A histidine on a loop is the most distinctive residue of this target site, and a designed two-helix binder grips it from both helices. The target is a CBS domain protein from Pseudonocardiaceae. Structures and outcomes here are both a prediction model's view of the interface, not laboratory findings.

Target sequence: MSTRSPSPVETATAHLSRRRTVGQVMRPPATIEPEAHLAAAAYMIEHLHDPALVVVDDDTREPVAMITAAEITRAVAHGRSPEDTRVSQVVTAKPVTVRADAVAEDAARLMLSHGIRHLPVVEGRRLVGMVELADLCRMSFAP
Starting design: NKVDEDFIRQAERLQRRVKRARKNGSDAEDYLRSFIRQSEAYAFIAKTEETKEKILKLIEEAKKE

Backbone model:
């Protein structure tokens, strides 16, 4: 039984066999509609433990934005009442998304370059999941 | 209470989307999950017991399916 480090060939083979896609590590998305009240988003994040919510089109269910505690905090800091404010009023940008077949490391680099911690995962236009930067980073530390 | 009425209207809107998805095919699971989770939020934050009870009834109806 060898205790030595693996050979360069063994290391390269292990690396290739360990390249995971976003789809293999994603989790089900937590979603919300643009017409939902901000107070409902806050409840879901705090009490249902959804770290981020994908804002989806009412009819197509395609991702149109992301909302996190940061957006809610900013809205409250700007004097908005969560019970009178809709999700559509505090989200403005089309989200950066990632394909389910993308290499997980590439998704992590994308998040870092944009300064974001969550990405909707899509197959074509269809929302199929969500990934968190922390989950992708933990995968990099694991063998 | 106008705020509570808005919450009821949103919960009912989500319910209609579940019904529409079921009528049209097999995509209802996402709509149903959204309806239940969001309506739980509205039942929690509603100001009056009347509103809470109404929303909870909508949730119970969905769970029987």
């Amino acid at each position: 039984m060898s205790t030595r480090s693996p050979s360069p060939v063994e290391t390269a083979t292990a690396h290739l066999s360990r390249r995971r896609t976003v789809g293999q590590v994603m989790r089900p998305p937590a979603t919300i509609e643009p017409e939902a009240h901000l107070a409902a988003a806050a409840y879901m994040i705090e009490h249902l433990h959804d770290p981020a919510l994908v804002v989806v089109d009412d009819d197509t269910r395609e991702p149109v934005a992301m909302i996190t505690a940061a957006e809610i905090t900013r809205a409250v800091a700007h004097g908005r009442s969560p019970e009178d404010t809709r999700v559509s009023q505090v989200v403005t940008a089309k989200p950066v998304t990632v394909r389910a077949d993308a290499v997980a490391e590439d998704a992590a680099r994308l998040m870092l370059s944009h300064g974001i911690r969550h990405l909707p995962v899509v197959e074509g236009r269809r929302l199929v999941g969500m990934v968190e930067l922390a989950d992708l980073c933990r995968m990099s530390f694991a063998p | 209470n106008k705020v509570d009425e808005d919450f009821i209207r949103q919960a009912e809107r989500l319910q209609r989307r579940v019904k529409r998805a079921r009528k049209n095919g097999s995509d209802a699971e996402d709509y149903l999950r959204s309806f239940i989770r969001q309506s739980e939020a509205y039942a929690f934050i509603a100001k009056t017991e009347e509103t809470k009870e109404k929303i909870l009834k909508l949730i119970e109806e969905a769970k029987k399916e």

The histidine is the target's His37. In the starting design, the binder's Phe7 (helix 1) packs against it, and Tyr42 (helix 2) both packs and hydrogen-bonds there. Around it lie the target's acids, Glu33, Glu35, Asp50, Asp58, Asp59 and Glu83, with Arg61 as a positive exception. A greasier patch holds the target's Ala39, Ala40, Tyr43 and Leu48.

Every swap below is in the binder. The baseline is the best design so far; a mutant's swaps are carried forward only if it beats the baseline.

## Trial 1: D6E + F7L + R33Y

Two swaps fall in helix 1 and one in helix 2. Does this mutant improve on the starting design?

Result: The predicted effect is negative. Phe7 packs on the target's His37 and Glu83, whereas Leu7 only grazes His37. Glu6 gains a salt bridge with the target's Arg86, and Tyr33 finds the target's Pro28, but Gln38 loses its hydrogen bond to the target's Glu33. A plausible reason is that Leu lacks the aromatic ring that suits His37, though three swaps came together.

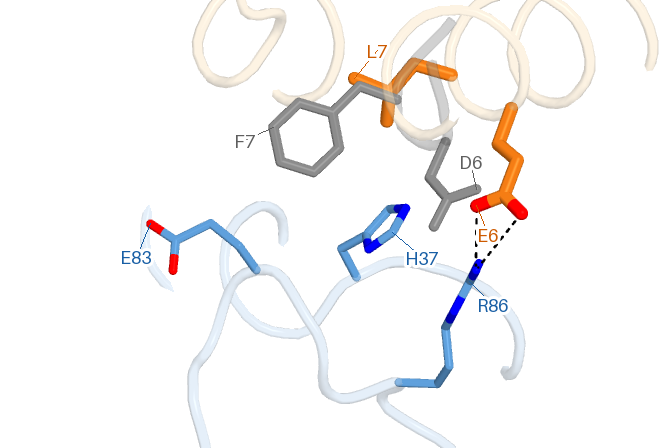
D6E and F7L beside the target's His37, Glu83 and Arg86; old side chains are gray, new ones orange and target residues blue. Here and below, any dashes link polar atoms that lie close in one sampled model; some don't hold up in repeat predictions, and the text doesn't count them.

## Trial 2: L14N + Y31V + I45V

One helix 1 swap joins two in helix 2. What happens when all three side chains change?

Result: This mutant is predicted to be strongly deleterious. Tyr31 starts with a hydrogen bond to the target's Asp59 backbone and packs on the target's Arg61; Val31 merely brushes Arg61. Val45 still packs on the target's Ala39, and Asn14 touches Glu33 as lightly as Leu14 did. Val has no hydroxyl for hydrogen bonding, which may contribute to the loss.

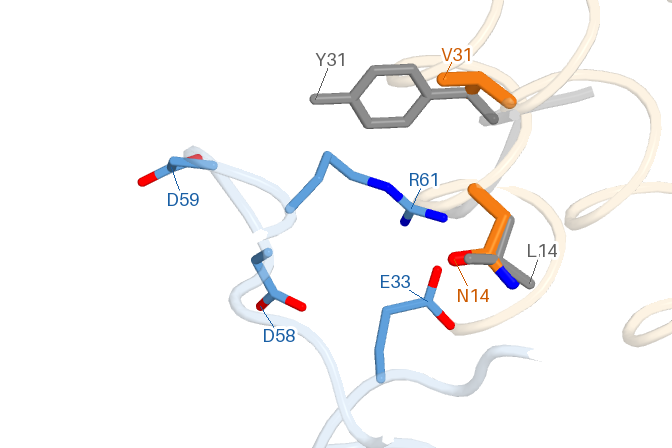
Y31V and L14N near the target's Glu33, Asp58, Asp59 and Arg61.

## Trial 3: D6Y + Q38E

Helix 1 gains an aromatic residue and helix 2 an acid. Is the pair an improvement?

Result: The predicted effect is strongly negative, and the model no longer places the binder reliably, so new contacts can't be read. In the baseline, Asp6 lightly touches the target's His37 and Arg86, while Gln38 hydrogen-bonds to the target's Glu33. Glu38 would bring a negative charge towards that acid, a possible source of repulsion, but D6Y may matter too.

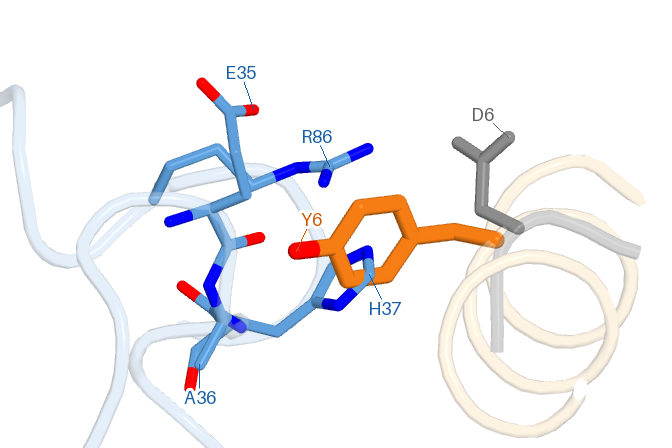
D6Y laid onto the earlier design's pose, near the target's Glu35, Ala36, His37 and Arg86.

## Trial 4: R37V + A41L + I45Y

All three swaps line helix 2. Can bulkier, less charged side chains serve it better?

Result: They are predicted to be strongly deleterious together. Arg37 packs on the target's Leu48 and pairs with its Asp50; Val37 packs instead on Tyr43, Met44 and His47. Leu41 keeps its neighbours and adds Ala39, while Tyr45 leaves Ala39 and grazes Glu83. The whole binder shifts, and Arg13 loses its salt bridge with the target's Asp58. With so much moving, no single cause stands out.

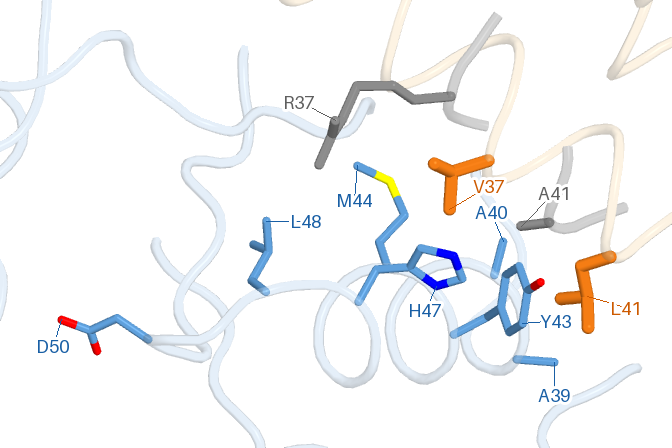
R37V and A41L among the target's Tyr43, Met44, Leu48, Asp50 and neighbouring residues.

## Trial 5: D6A + R37S

One charged residue is removed from each helix. How well does the binder cope?

Result: The predicted effect is negative. Ala6 keeps the light touches on the target's His37 and Arg86. Ser37, however, only skims Met44 and Leu48 and loses the salt bridge with Asp50. Ser34 and Gln38 also lose their hydrogen bonds to the target's Glu33, although Arg13 gains a salt bridge there. Ser is probably too short to replace Arg's packing on Leu48.

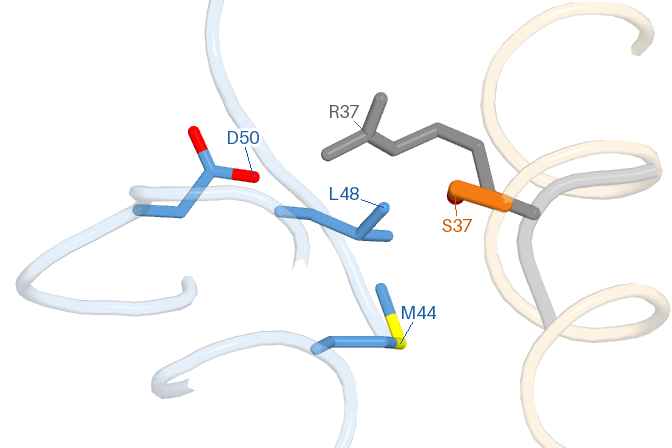
R37S near the target's Met44, Leu48 and Asp50.

## Trial 6: Q10H + F44H

Each helix receives a histidine. Do these swaps help?

Result: Together they are predicted to be beneficial, and both are carried forward. His10 packs on the target's Ala36 as well as Glu35, which Gln10 already covered. His44 keeps Phe44's packing on the target's Tyr43 and adds a hydrogen bond to it. Nearby, Ile45 now also packs on Ala40 and Tyr43. Histidine's ring can both pack and hydrogen-bond, which may suit this mixed surface, but the two contributions can't be separated.

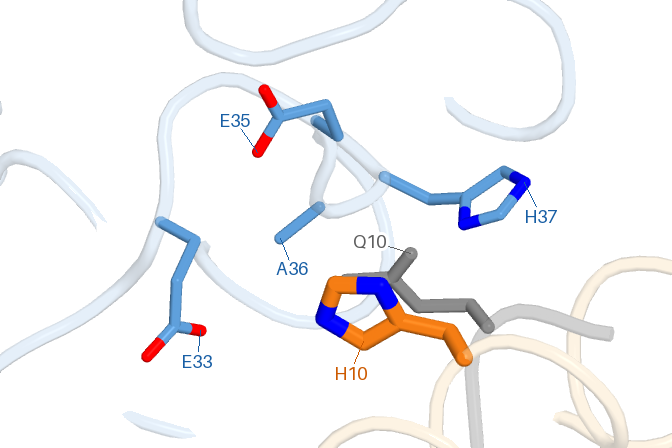
Q10H near the target's Glu33, Glu35, Ala36 and His37.

## Trial 7: R13K + L14V + Y42W

Two neighbours in helix 1 change, along with the tyrosine facing the target's histidine. Does a larger aromatic work there?

Result: This mutant is predicted to be strongly deleterious, with no trustworthy placement of the binder. In the baseline, Tyr42 hydrogen-bonds to both the side chain and backbone of the target's His37 and packs on His37 and Ala40. Trp may be too large for that spot, but R13K and L14V cloud the verdict.

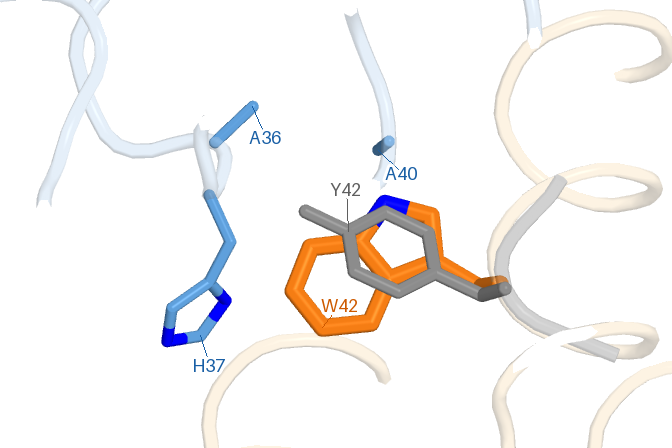
Y42W near the target's Ala36, His37 and Ala40.

## Trial 8: R13E + Y42R

Helix 1 swaps a positive charge for a negative one, and helix 2 gains a positive one. Can new charge pairs pay their way?

Result: The predicted effect is strongly negative, even though pairs do form. Glu13 makes a salt bridge with the target's Arg61, and Arg42 makes one with its Glu33. But the binder shifts, and Tyr42's packing and hydrogen bonds at the target's His37 disappear. The new charge pairs probably don't repay that loss.

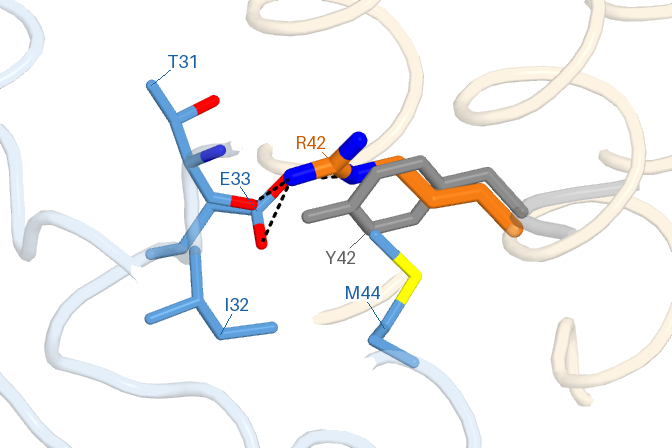
Y42R, with the old binder laid onto the new pose, near the target's Thr31, Ile32, Glu33 and Met44.

## Trial 9: D27S + R37Q

The first swap is in the loop between helices, the second in helix 2. What does losing both charges cost?

Result: The mutant is predicted to be neutral, so the baseline stays. Ser27 drops a salt bridge with the target's Arg126. Gln37 loses the salt bridge with Asp50 and the hydrogen bond to Leu48's backbone, yet still packs on Leu48. That surviving packing may soften the loss.

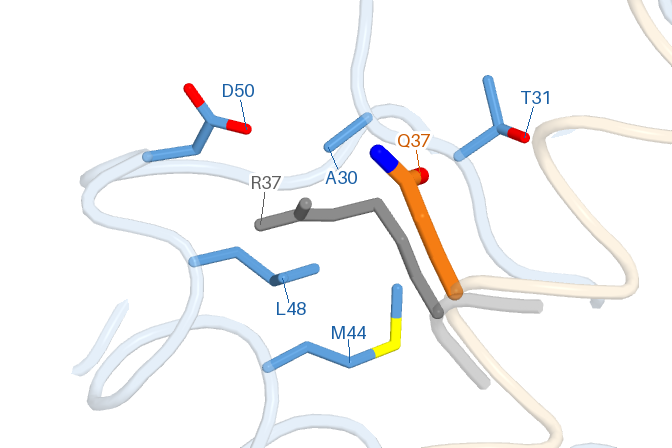
R37Q near the target's Ala30, Thr31, Met44, Leu48 and Asp50.

## Trial 10: D6E + R17D + A41N

Two helix 1 swaps, one reversing a charge, join a polar residue in helix 2. Is this a good trade?

Result: It is predicted to be strongly deleterious, and the binder has no dependable pose. Arg17 had paired with the target's Asp58 and Asp59, while Ala41 packed on its Ala40 and Tyr43. Asp17 would set like charge against like, a probable source of repulsion, though the other swaps could share the blame.

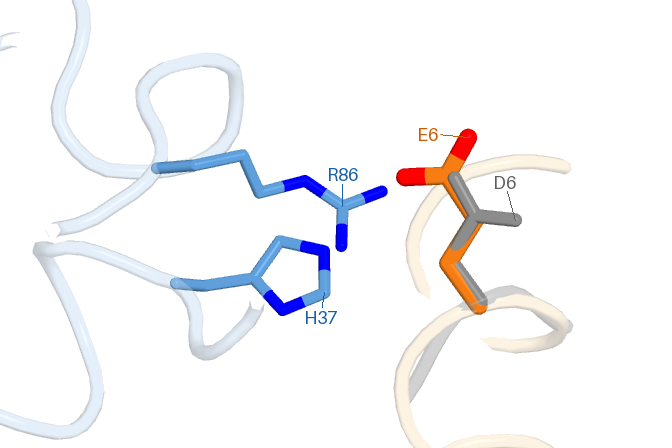
D6E laid onto the earlier design's pose, near the target's His37 and Arg86.

## Trial 11: D6Q + D30Y + Y42G

One aromatic arrives in helix 2 as another leaves. Does the exchange balance?

Result: The predicted effect is strongly negative. Tyr30 packs on the target's Pro29, Thr31 and Arg61, and Gln6 exchanges a salt bridge with Arg86 for a hydrogen bond to His37. Gly42, though, makes no lasting contact, and Tyr31 stops packing on Arg61. With no side chain, Gly can't replace Tyr42's hold on the target's His37, a likely part of the loss.

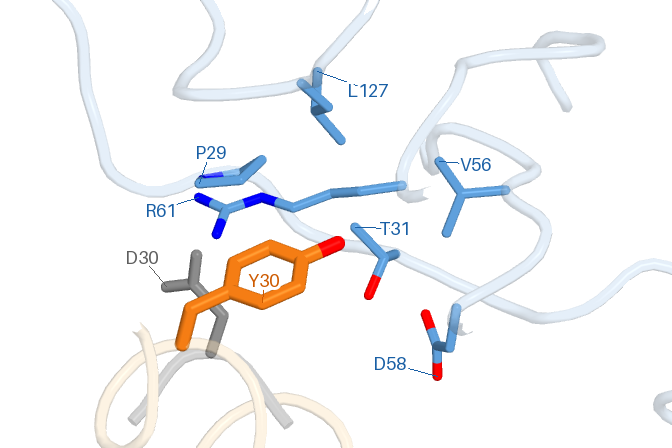
D30Y near the target's Pro29, Thr31, Asp58, Arg61 and neighbouring residues.

## Trial 12: R13Q + E40R

Helix 1 loses a positive charge and helix 2 gains one. Does the relocation matter?

Result: The swaps are predicted to be neutral together, and the baseline is unchanged. Gln13 makes only slight contact with the target's Glu35 and Asp58, much as Arg13 did with Glu35. Arg40 grazes Tyr43 and Leu48, just like Glu40. Arg17 picks up a salt bridge with the target's Glu35. Both positions had weak contacts, so perhaps little was at stake.

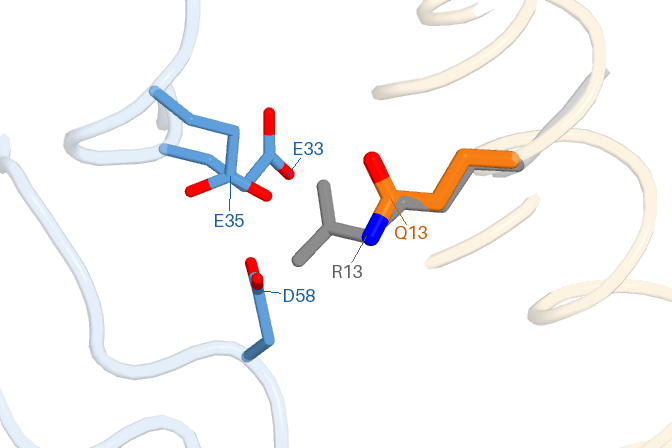
R13Q near the target's Glu33, Glu35 and Asp58.

## Trial 13: R17K + D30E + Q38N

Each swap keeps the general character of its side chain. Can such small changes matter?

Result: This mutant is predicted to be beneficial, and all three swaps are carried forward. Lys17 gives up Asp59 but pairs with the target's Glu33 and Asp58. Glu30 forms a salt bridge with Arg61, which Asp30 only grazed. Asn38 keeps its hydrogen bond to Thr31's backbone and its packing on Met44, while losing contacts with Ile32 and Glu33. Lys17's positive charge probably suits the acids around it; the trio's credit remains shared.

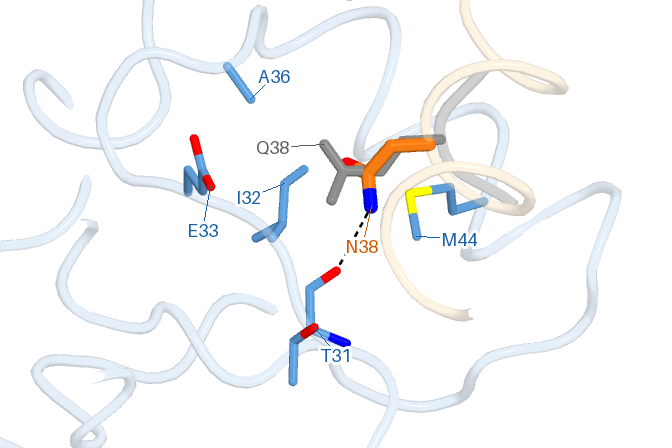
Q38N near the target's Thr31, Ile32, Glu33, Ala36 and Met44.

## Trial 14: F7Y + R37Q

R37Q returns, now beside an aromatic swap in helix 1. Does it fare as before?

Result: This time the predicted effect is negative. Tyr7 still packs on the target's His37 but not on Glu83. Gln37 loses Leu48 as well as Asp50, touching Ala30, Thr31 and Met44 only lightly. Lost packing on Leu48 may explain the contrast with trial 9, but F7Y and the changed baseline also differ.

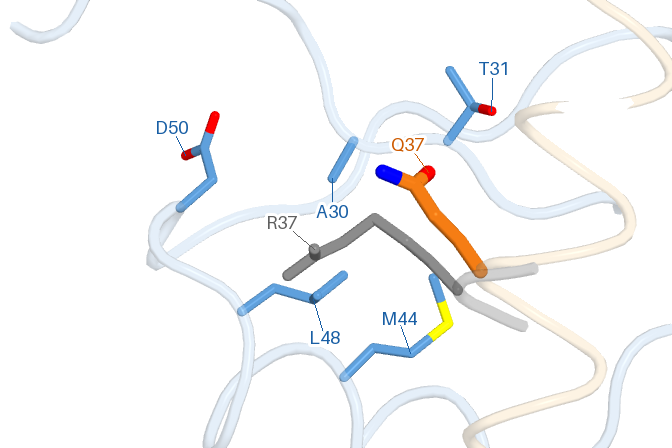
R37Q near the target's Ala30, Thr31, Met44, Leu48 and Asp50.

## Trial 15: D6R + S34N + E40D

Helix 1 reverses a charge while helix 2 takes two modest swaps. What is the net effect?

Result: The combination is predicted to be strongly deleterious. Arg6 leaves the target's Arg86 and pairs with Asp84 instead. Asn34 loses Ser34's hydrogen bond to Thr31, and Asp40 touches only Tyr43. Arg37 and Asn38 also lose hydrogen bonds, to the backbones of Leu48 and Thr31. This weaker polar network in helix 2 may outweigh the new salt bridge.

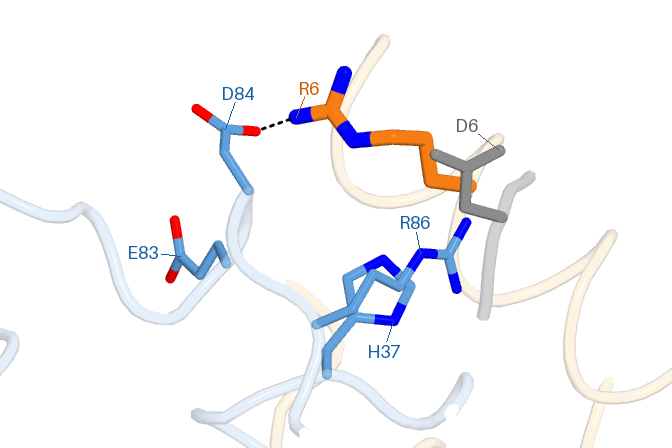
D6R near the target's His37, Glu83, Asp84 and Arg86.

## Trial 16: L14T + E30D + Y31W

Position 30 returns to its original residue, with new neighbours. Is anything gained or lost?

Result: The mutant is predicted to be neutral, and the baseline stays. Thr14 packs on the target's Glu33 as Leu14 did. Asp30 packs on Arg61 without the salt bridge, while Trp31 packs on Arg61, Asp58 and Asp59. Asp6 loses its pairing with Arg86, but Arg20 gains one with Asp59. Trp probably works here because it keeps an aromatic face against Arg61.

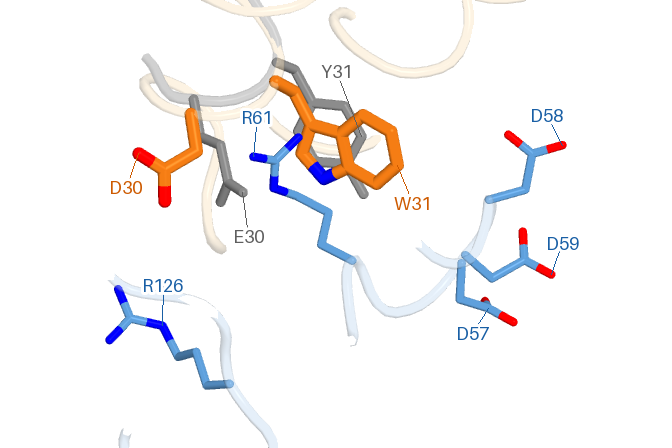
Y31W and E30D near the target's Asp58, Asp59, Arg61 and neighbouring residues.

## Trial 17: K17I + N38F + E40K

Two positions turn hydrophobic and a third reverses charge. Does extra grease help?

Result: The predicted effect is strongly negative. Phe38 packs on the target's Ile32, Ala36 and Met44 but loses the hydrogen bond to Thr31's backbone. Ile17 barely meets Asp58, and Lys40 has no lasting contact. His44 also loses its hydrogen bond to Tyr43. Uncharged Ile can't pair with the target's acids, a likely contributor.

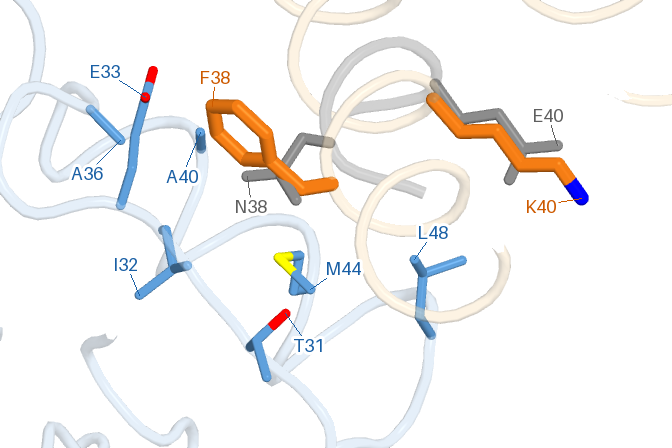
N38F and E40K near the target's Thr31, Ile32, Ala36, Met44, Leu48 and neighbouring residues.

## Trial 18: K17N + E30W + E40I

Three charged residues give way to uncharged ones. Can broader packing compensate?

Result: The mutant is predicted to be deleterious. Trp30 spreads over the target's Pro29, Thr31, Arg61, Leu127 and Val128 but gives up Glu30's salt bridge. Asn17 keeps only a hydrogen bond to Asp58, and Ile40 still grazes Tyr43 and Leu48. The wider packing apparently doesn't make up for the lost charge pairs.

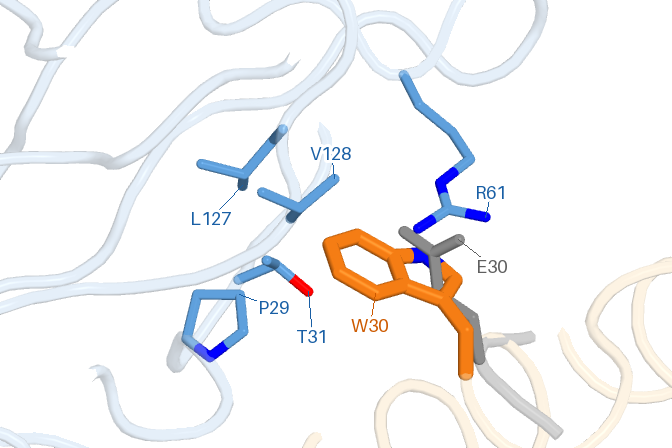
E30W near the target's Pro29, Thr31, Arg61, Leu127 and Val128.

## The best design

The overall best is the trial 13 mutant, which carries Q10H, F44H, R17K, D30E and Q38N. It is predicted to be better than the start.

Final design: NKVDEDFIRHAERLQRKVKRARKNGSDAEEYLRSFIRNSEAYAHIAKTEETKEKILKLIEEAKKE

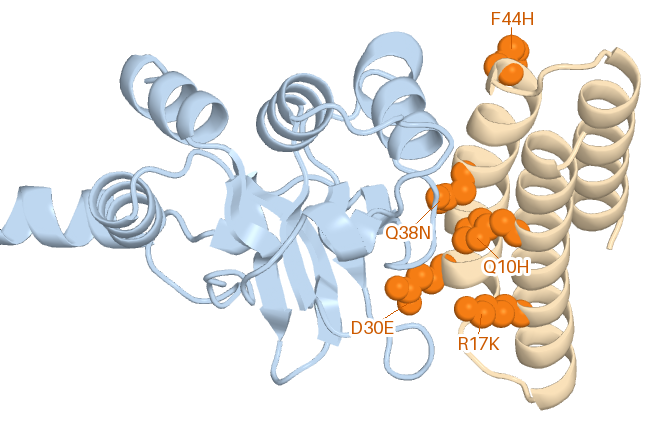
The whole final complex, target pale blue and binder pale orange, with side chains that differ from the start as orange spheres.

## What this target wants

The predictions favor an aromatic grip on the target's His37. Tyr42 is the clearest case: Trp, Arg and Gly all appear in strongly deleterious mutants, though never alone. Phe7 also looks worth keeping, since Leu and Tyr both came with losses.

Position 17 wants a positive charge facing the target's acids. Lys belongs to a beneficial mutant, while Asp, Ile and Asn belong to losing ones. At position 30, an acid suits the target's Arg61; Glu and Asp both look acceptable, whereas Tyr and Trp came with losses. Position 31 seems to want an aromatic, as Trp was tolerated and Val was not.

Position 37 favors a side chain long enough to pack on the target's Leu48. Arg does this and also pairs with Asp50; Gln gave mixed results, and Ser and Val came with losses. At position 38, Asn is favored over Glu or Phe, and His is favored at positions 10 and 44, always with the caution that swaps were combined.

Avoid placing acids against the target's acidic patch, and avoid trading hydrogen bonds or charge pairs for bulk alone. Position 6 deserves care too: every swap tried there sat in a losing mutant, but none was tested by itself.